Designing a minibinder against a flavin reductase-like protein

The target was a flavin reductase-like domain-containing protein from Pseudomonadota, possibly just one domain of it. Its site combined an arginine-rich helix, a largely nonpolar patch of strands and loops, and neighbouring loops bearing prolines.

Target sequence: MSPEAAQAVAADPREFRRALGLYATGVAVVTTMAPGGERVGLTINSFASVSLDPPLILWSLAKTSPRLGLFSAASHFAVNILSRDQEALCLRFSRPGEDRFAGLDTEAGAGGVPLVPGSLAQMECAREQVVDGGDHLILIGRVLRHRRTEGAEALVFCNGAFTGVPTRRN

Starting minibinder, 69 residues: VIFIFFSEDELEEFAYELYDLIINGKFNPDHLSDEEVEFYLMVLEEFMDRNGIDSIEDVIDYLAYKRRR

The two are predicted to dock like this:
Amino acid sequence: MSPEAAQAVAADPREFRRALGLYATGVAVVTTMAPGGERVGLTINSFASVSLDPPLILWSLAKTSPRLGLFSAASHFAVNILSRDQEALCLRFSRPGEDRFAGLDTEAGAGGVPLVPGSLAQMECAREQVVDGGDHLILIGRVLRHRRTEGAEALVFCNGAFTGVPTRRN
Amino acid sequence: VIFIFFSEDELEEFAYELYDLIINGKFNPDHLSDEEVEFYLMVLEEFMDRNGIDSIEDVIDYLAYKRRR
């Protein structure tokens, strides 16, 4: 690769987004409960660990999201890290439409938030802080409880495509 | 969310959904919620980007041609 001069974001905003996409991430569904009792969820790949003590994580939500007010005001949410075999759930919680939770037997977590069955891992959070992040809000959660599901590989997103984690020898 | 979390096949499927809405005169607020319109506009932008297409008219022509094979 030739070392080209770095480019400003304004010169090619699509190229900036492509560059961000080279960072491989897991995929998660963040869930909460609306004040009226409706289960709410959306797909993200912005999850990051923050701290072990206190136990903190973050994720970000676009300011244009119709769910912005809901998540920024919610006292609790859960991060449901998706397994390789849950690619269909990733799509379901990314598109507009009907009941995203149709056919899902969710458990109630801390604060009554729905927990997605079969997730690789779940982190039940109390909202710790909401921080302005430009065109996104950054939501920091204090992890109250966590668990993982045996036998699952992570769902990975990189370069606009899904993949799994290769089997590793010890 | 910065990214569209769709495979190439899924993105193409949604692009054809948008194509059908456009040719039937239904890509408008009378038939779609604001969230649905925003979704299909994101699909359009991503589809154009991945396929190197520079205009909506060219997307419509591209999809019409590909469907007929």

The binder met this site with an N-terminal loop and two helices. Each step made one or more swaps in the current lead, the best design so far. All structures and binding effects here were computed, not measured.

Step 1 made Ile2→Val in the binder's opening loop, where isoleucine rested against target Arg17. With this swap, recognition of the target was predicted to continue about unaltered, and the lead stood. Valine hydrogen-bonded to Arg17 through the backbone, and the extra methyl group of isoleucine seemed dispensable.

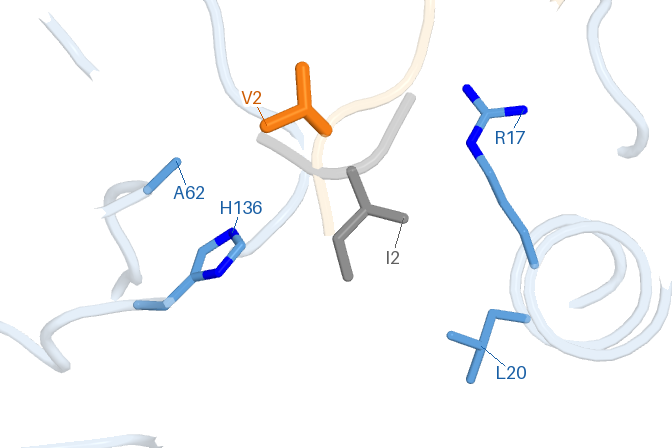
Ile2→Val, with the old side chain gray, the new one orange, and target Arg17, Leu20, Ala62 and His136 blue. These views use one predicted model apiece and draw its polar contacts as dashes; only those that persist from model to model count as bonds in the text.

Step 2 tried Val1→Thr/Phe5→Met/Glu17→Val/Phe39→Tyr. Val1 had a backbone hydrogen bond to target His136, and Phe5 lay in the patch formed by target Thr43, Ile44, Asn45, Cys90, Phe157 and Phe162. Glu17 paired with target Arg95, while Phe39 leaned on Arg95 and Pro96. In the model, these swaps left the binder worse at binding, and they were dropped. No reliable pose emerged to show which was responsible.

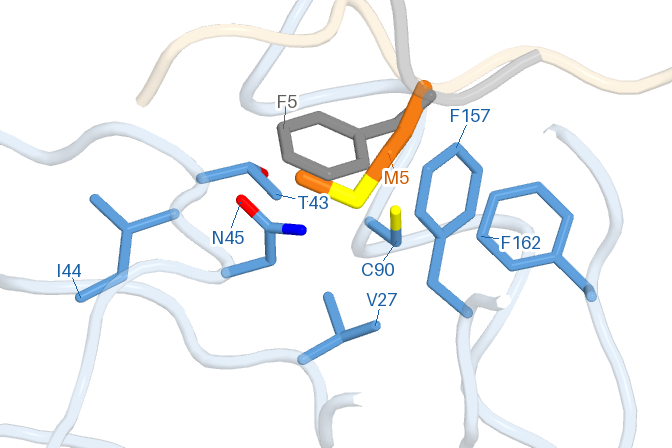
Phe5→Met among target Val27, Cys90, Phe157 and Phe162.

Step 3 tried Phe3→Glu/Glu10→Tyr/Glu36→Asp/Phe39→Ile. Phe3 covered target Arg17, Leu20, Gly21, Asn45 and Phe157, Glu10 sat near target Glu87, and Glu36 and Phe39 shared target Pro96. The predicted interface was worse than that of the current lead, which stayed. The binder could not be placed with confidence, although removing two aromatic rings plausibly cost it packing.

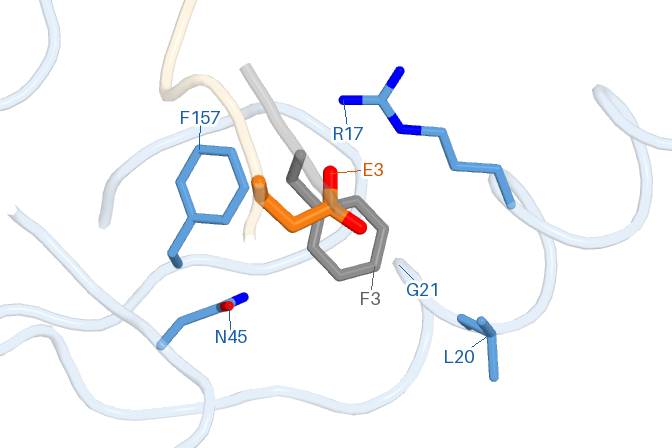
Phe3→Glu beside target Arg17, Leu20, Gly21 and Phe157.

Step 4 made Phe5→Asp alone, replacing the ring in the nonpolar patch. In a word, the prediction was worse, and the swap was discarded. The pose was uncertain, but a short, charged side chain would probably give up water there with little in return.

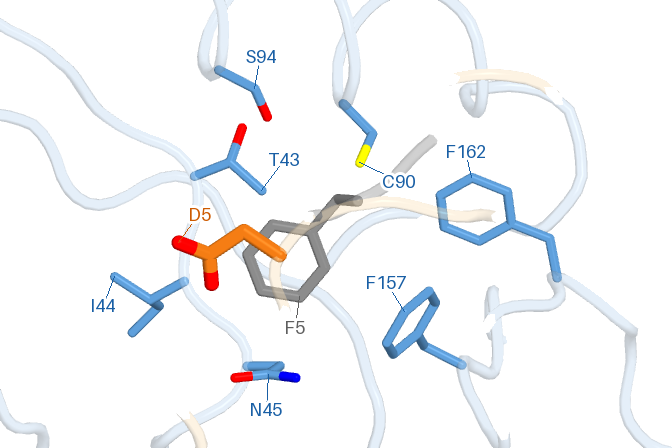
Phe5→Asp near target Ile44, Cys90, Phe157 and Phe162.

Step 5 replaced the same ring through Phe5→Trp. I read this as a non-event for predicted binding, and the lead kept phenylalanine. Tryptophan touched the same target residues, suggesting that the patch accepted extra bulk without rewarding it.

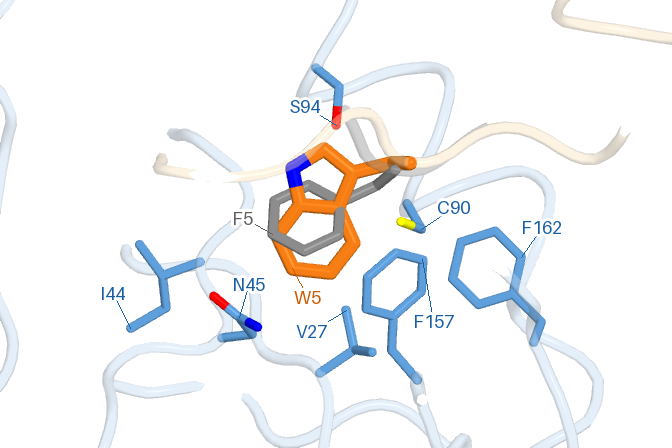
Phe5→Trp among target Val27, Cys90, Phe157 and Phe162.

Step 6 made Glu38→Tyr in the binder's second helix, where glutamate only grazed target Thr64. The modelled interaction benefited greatly, and this became the current lead. Tyrosine lay across target Thr64, Ser65 and Pro66, probably because a flat ring stacks well on a proline-bearing loop. Elsewhere, binder Phe5 reached target Val27, while Phe3 left target Asn45 and Phe14 left target Leu91.

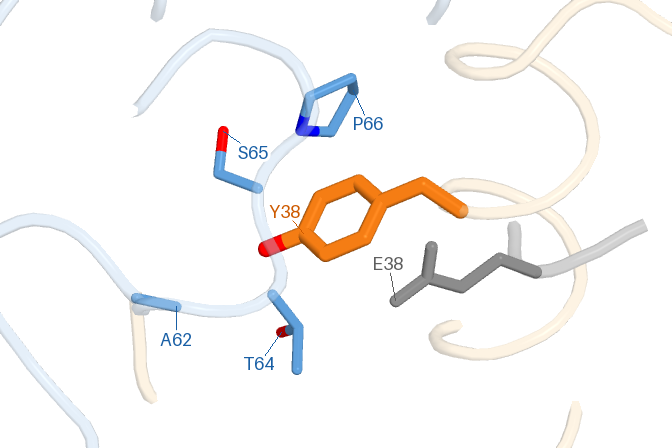
Glu38→Tyr beside target Ala62, Thr64, Ser65 and Pro66.

Step 7 tried Val1→Met/Phe5→Leu/Ser7→Thr/Gly52→Asp, all in loops. Val1 held target His136 through the backbone, Phe5 filled the patch, Ser7 had no lasting partner, and Gly52 brushed target Arg14. With these swaps, recognition was predicted to improve, and all were carried forward. Met1 kept the bond and added packing against target Thr43, Ile44 and Asn45. Leu5 retained most of the patch, Thr7 met target Phe162, and Asp52 formed salt bridges with target Arg14 and Arg18. Either added packing or charge pairing could have explained the gain.

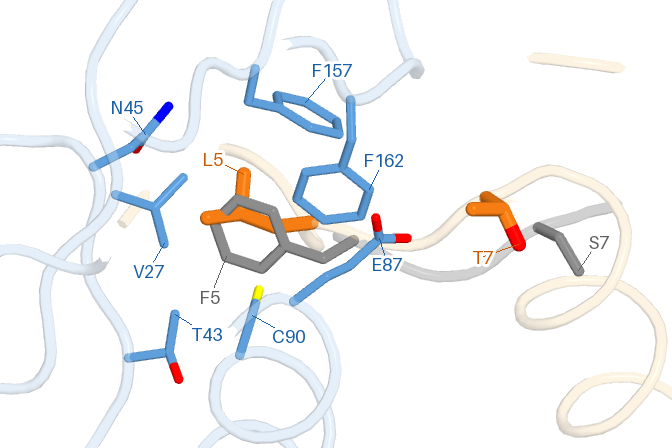
Phe5→Leu/Ser7→Thr near target Val27, Glu87, Cys90 and Phe162.

Step 8 tried Ile4→Tyr/Phe6→Tyr/Tyr38→Glu/Glu46→Asp. Ile4 skimmed target Arg17 and Phe157, Phe6 rested on target Leu91 and Ser94, Tyr38 covered the Pro66 loop, and Glu46 paired with target Arg17. In the model, the binder became far worse at binding, and the set was rejected. Glu38 hydrogen-bonded to Thr64 but gave up Ser65 and Pro66, Tyr6 left its partners, and Asp46 lost the salt bridge. Undoing step 6 probably contributed.

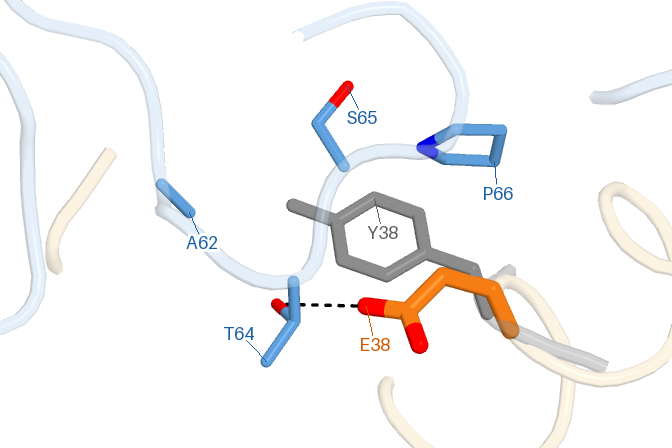
Tyr38→Glu beside target Thr64, Ser65 and Pro66.

Step 9 made Ile53→Ser at a loop position with a backbone hydrogen bond to target Arg14. The predicted interface was about equal to that of the current lead, which was retained. The bond survived, presumably because it needed no particular side chain, although binder Asp52 lost its bridge to Arg14.

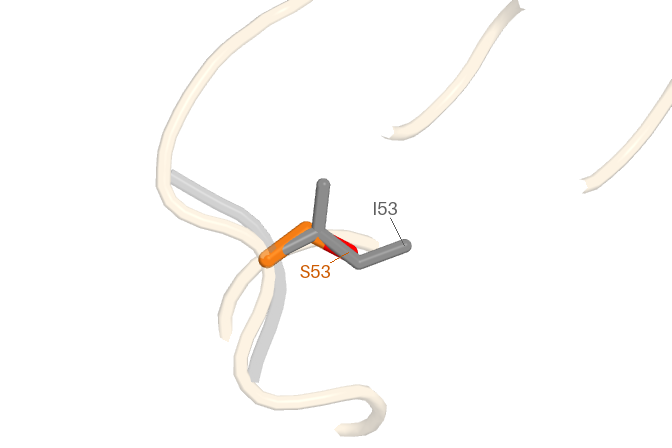
Ile53→Ser, with no target residue near enough to draw.

Step 10 tried Thr7→Asn/Glu10→Gln/Glu46→Asp/Ile53→Leu. Thr7 touched target Phe162, Glu10 on the first helix faced the like charge of target Glu87, Glu46 paired with target Arg17, and Ile53 bonded to target Arg14. In a word, the prediction was better, making this the current lead. Asp46 and Leu53 preserved the existing links, Asn7 made only light contact, and binder Arg50 gained a hydrogen bond to the backbone of target Gly160. Neutral Gln10 may have relieved repulsion, though it was not tested alone.

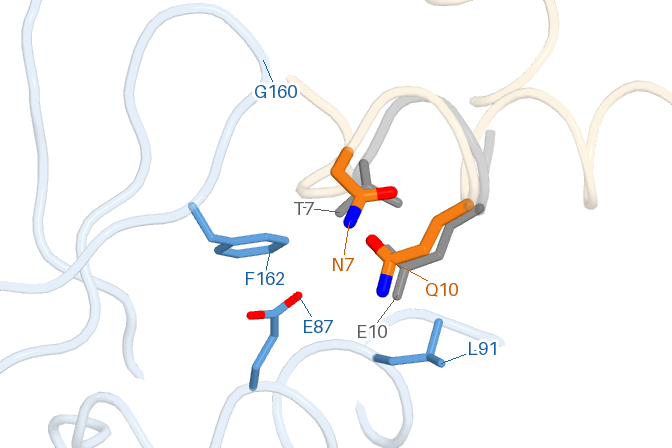
Thr7→Asn/Glu10→Gln near target Glu87, Leu91, Gly160 and Phe162.

Step 11 tried Met1→Gln/Ile2→Trp/Tyr38→Leu/Arg50→Leu. Met1 lay against target Thr43 and Ile44, Ile2 bonded to target Arg17, Tyr38 covered the Pro66 loop, and Arg50 reached target Gly160. I read the result as a large loss for predicted binding, and the lead stood. Gln1 hydrogen-bonded to target Asn45 and Trp2 met target Leu20 and His136, but the methionine packing and the Gly160 bond vanished. Leu38 merely grazed Thr64, so losing the ring was again a likely contributor.

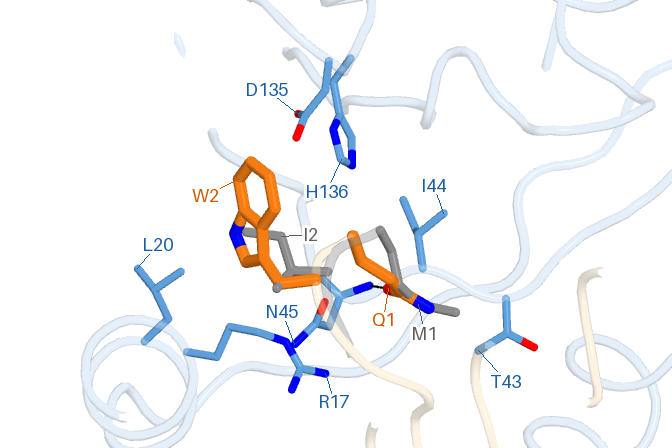
Met1→Gln/Ile2→Trp near target Leu20, Ile44, Asn45 and His136.

Step 12 made Phe6→Tyr alone, where the ring rested on target Leu91 and Ser94. The modelled interaction suffered, so phenylalanine stayed. Tyrosine left those partners and only skimmed target Phe157, Gly160 and Phe162, while binder Met1 lost target Thr43. Its hydroxyl may have been hard to accommodate near Leu91, which could also have hurt in step 8.

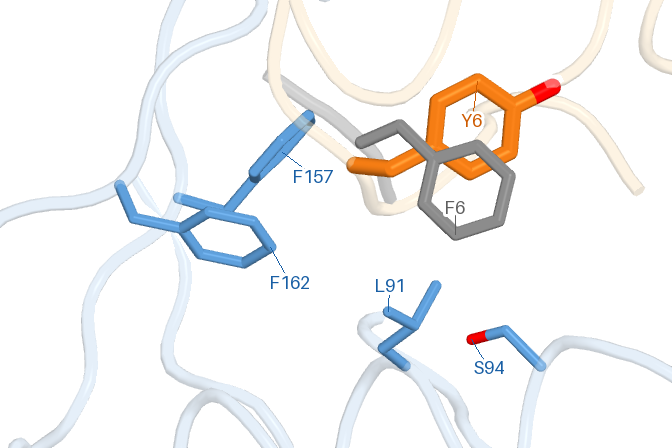
Phe6→Tyr beside target Leu91, Ser94, Phe157 and Phe162.

Step 13 tried Ile2→Phe/Phe3→Val/Phe6→Leu/Met48→Ser. Ile2 bonded to target Arg17, Phe3 covered target Arg17, Leu20 and Gly21, Phe6 sat as before, and Met48 brushed target Arg14. In the model, the binder appeared no better or worse at binding, and nothing was kept. Val3, Leu6 and Ser48 made only glancing contacts, but Phe2 settled against target Leu20 and His136, perhaps compensating. Lost packing at position 6 was therefore not always decisive.

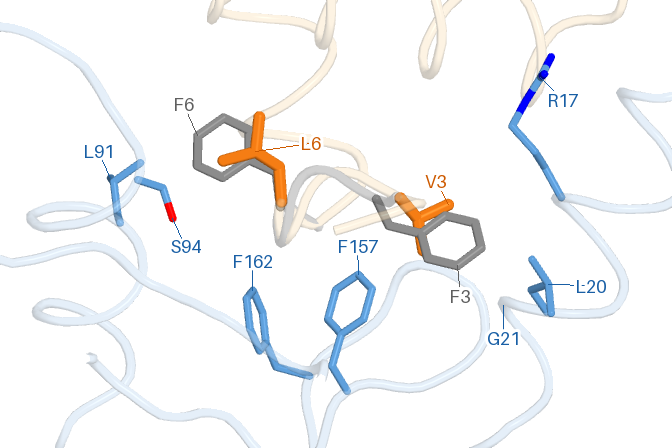
Phe3→Val/Phe6→Leu near target Leu20, Gly21, Leu91 and Ser94.

Step 14 tried Ile4→Leu/Leu5→Phe/Asp46→Ser/Asp49→Asn. Ile4 skimmed target Phe157, Leu5 occupied the patch, Asp46 paired with target Arg17, and Asp49 with both Arg14 and Arg17. With these swaps, recognition was predicted to deteriorate sharply, and they were discarded. Phe5 still filled the patch, but Ser46 and Asn49 offered hydrogen bonds in place of salt bridges. Removing negative charge opposite the arginines was the likeliest cause.

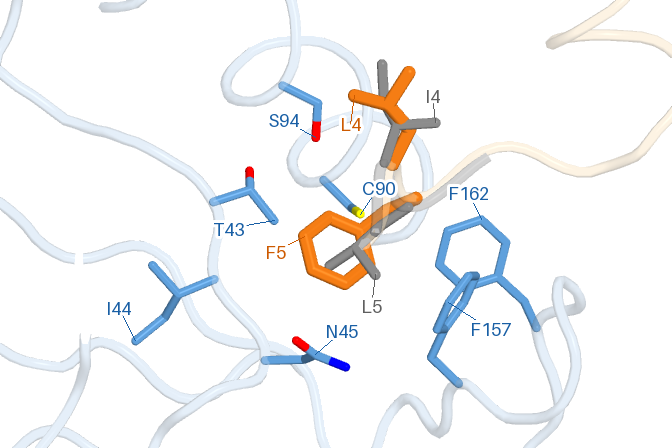
Ile4→Leu/Leu5→Phe near target Ile44, Cys90, Phe157 and Phe162.

Step 15 tried Met1→Val/Leu5→Phe/Glu45→Gln/Asp46→Glu. Met1 touched target Thr43 and Ile44, Leu5 reached target Val27 in the patch, Glu45 grazed target Arg17, and Asp46 paired with it. The predicted interface was worse than that of the current lead, which stayed. Gln45 leaned on Arg17 and Glu46 kept the bridge, but Val1 lost Thr43 and Phe5 lost Val27 despite touching more of the patch. Partly reversing step 7 may have mattered, though the contacts did not settle it.

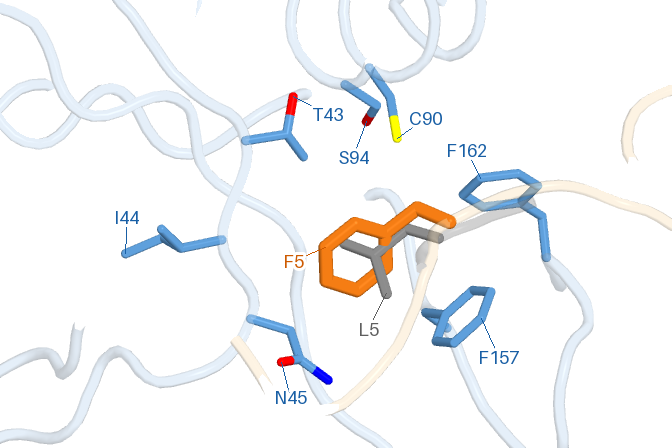
Leu5→Phe among target Thr43, Cys90, Phe157 and Phe162.

Step 16 made Glu35→Asp in the second helix, where glutamate bridged target Arg67 and Arg100 and touched Pro96. In a word, the prediction was neutral, and glutamate remained. Aspartate kept Arg67 and met target Pro66 while losing the other partners, so a shorter acid apparently sufficed.

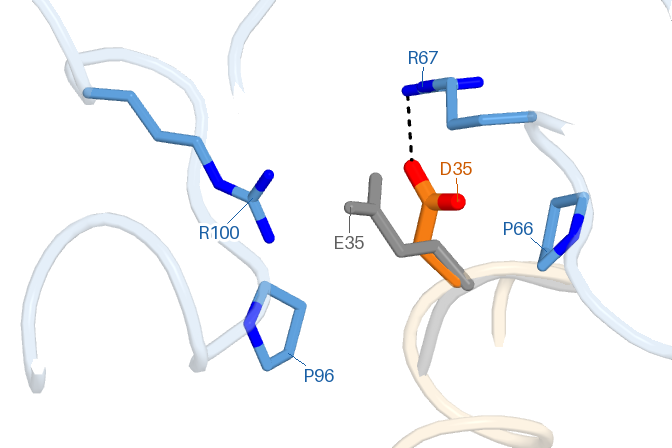
Glu35→Asp among target Pro66, Arg67, Pro96 and Arg100.

Step 17 tried Gln10→Lys/Asp34→Phe/Met48→Tyr/Asp49→Gln. Gln10 skimmed target Glu87, Leu91 and Phe162, Asp34 touched target Pro66, Met48 brushed target Arg14, and Asp49 bridged Arg14 and Arg17. I read this as a large loss for predicted binding, and the swaps were dropped. Lys10 met Leu91 and Phe34 kept Pro66, but Gln49 formed no salt bridges. As in step 14, suspicion fell on neutralising Asp49, although neither step isolated it.

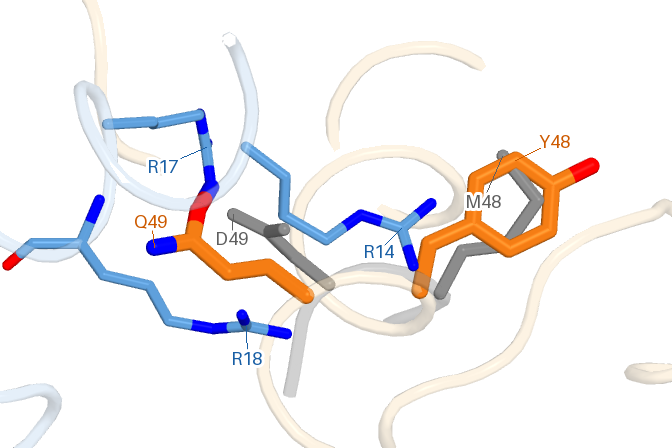
Met48→Tyr/Asp49→Gln beside target Arg14, Arg17 and Arg18.

The best design was the lead from step 10, carrying Val1→Met/Phe5→Leu/Ser7→Asn/Glu10→Gln/Glu38→Tyr/Glu46→Asp/Gly52→Asp/Ile53→Leu. It was predicted to bind far better than the start, with a confidently modelled interface.

Final sequence: MIFILFNEDQLEEFAYELYDLIINGKFNPDHLSDEEVYFYLMVLEDFMDRNDLDSIEDVIDYLAYKRRR

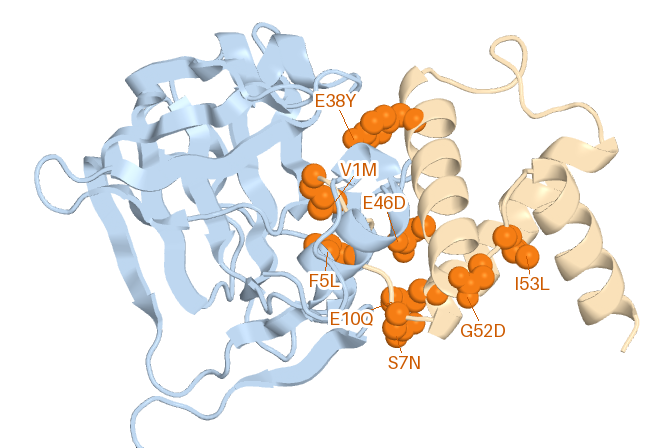
The final complex, with the target pale blue, the binder pale orange and side chains changed from the start as orange spheres.

The predictions favoured, most clearly, tyrosine at binder position 38 against the target's Thr64 to Pro66 loop, with binder Phe39 resting on target Arg95 and Pro96 and either acid at 35 facing target Arg67. They also favoured a nonpolar opening loop: methionine at 1, leucine at 5, where aromatic rings also fitted the patch, and phenylalanine at 3 and 6. On evidence from combined swaps, they preferred acids at binder positions 46, 49 and 52 opposite target Arg14, Arg17 and Arg18, and perhaps a neutral residue at 10 near target Glu87. Positions 2 and 53 tolerated change. They disfavoured aspartate at 5, tyrosine at 6, and designs that removed the ring at 38 or the charge at 49.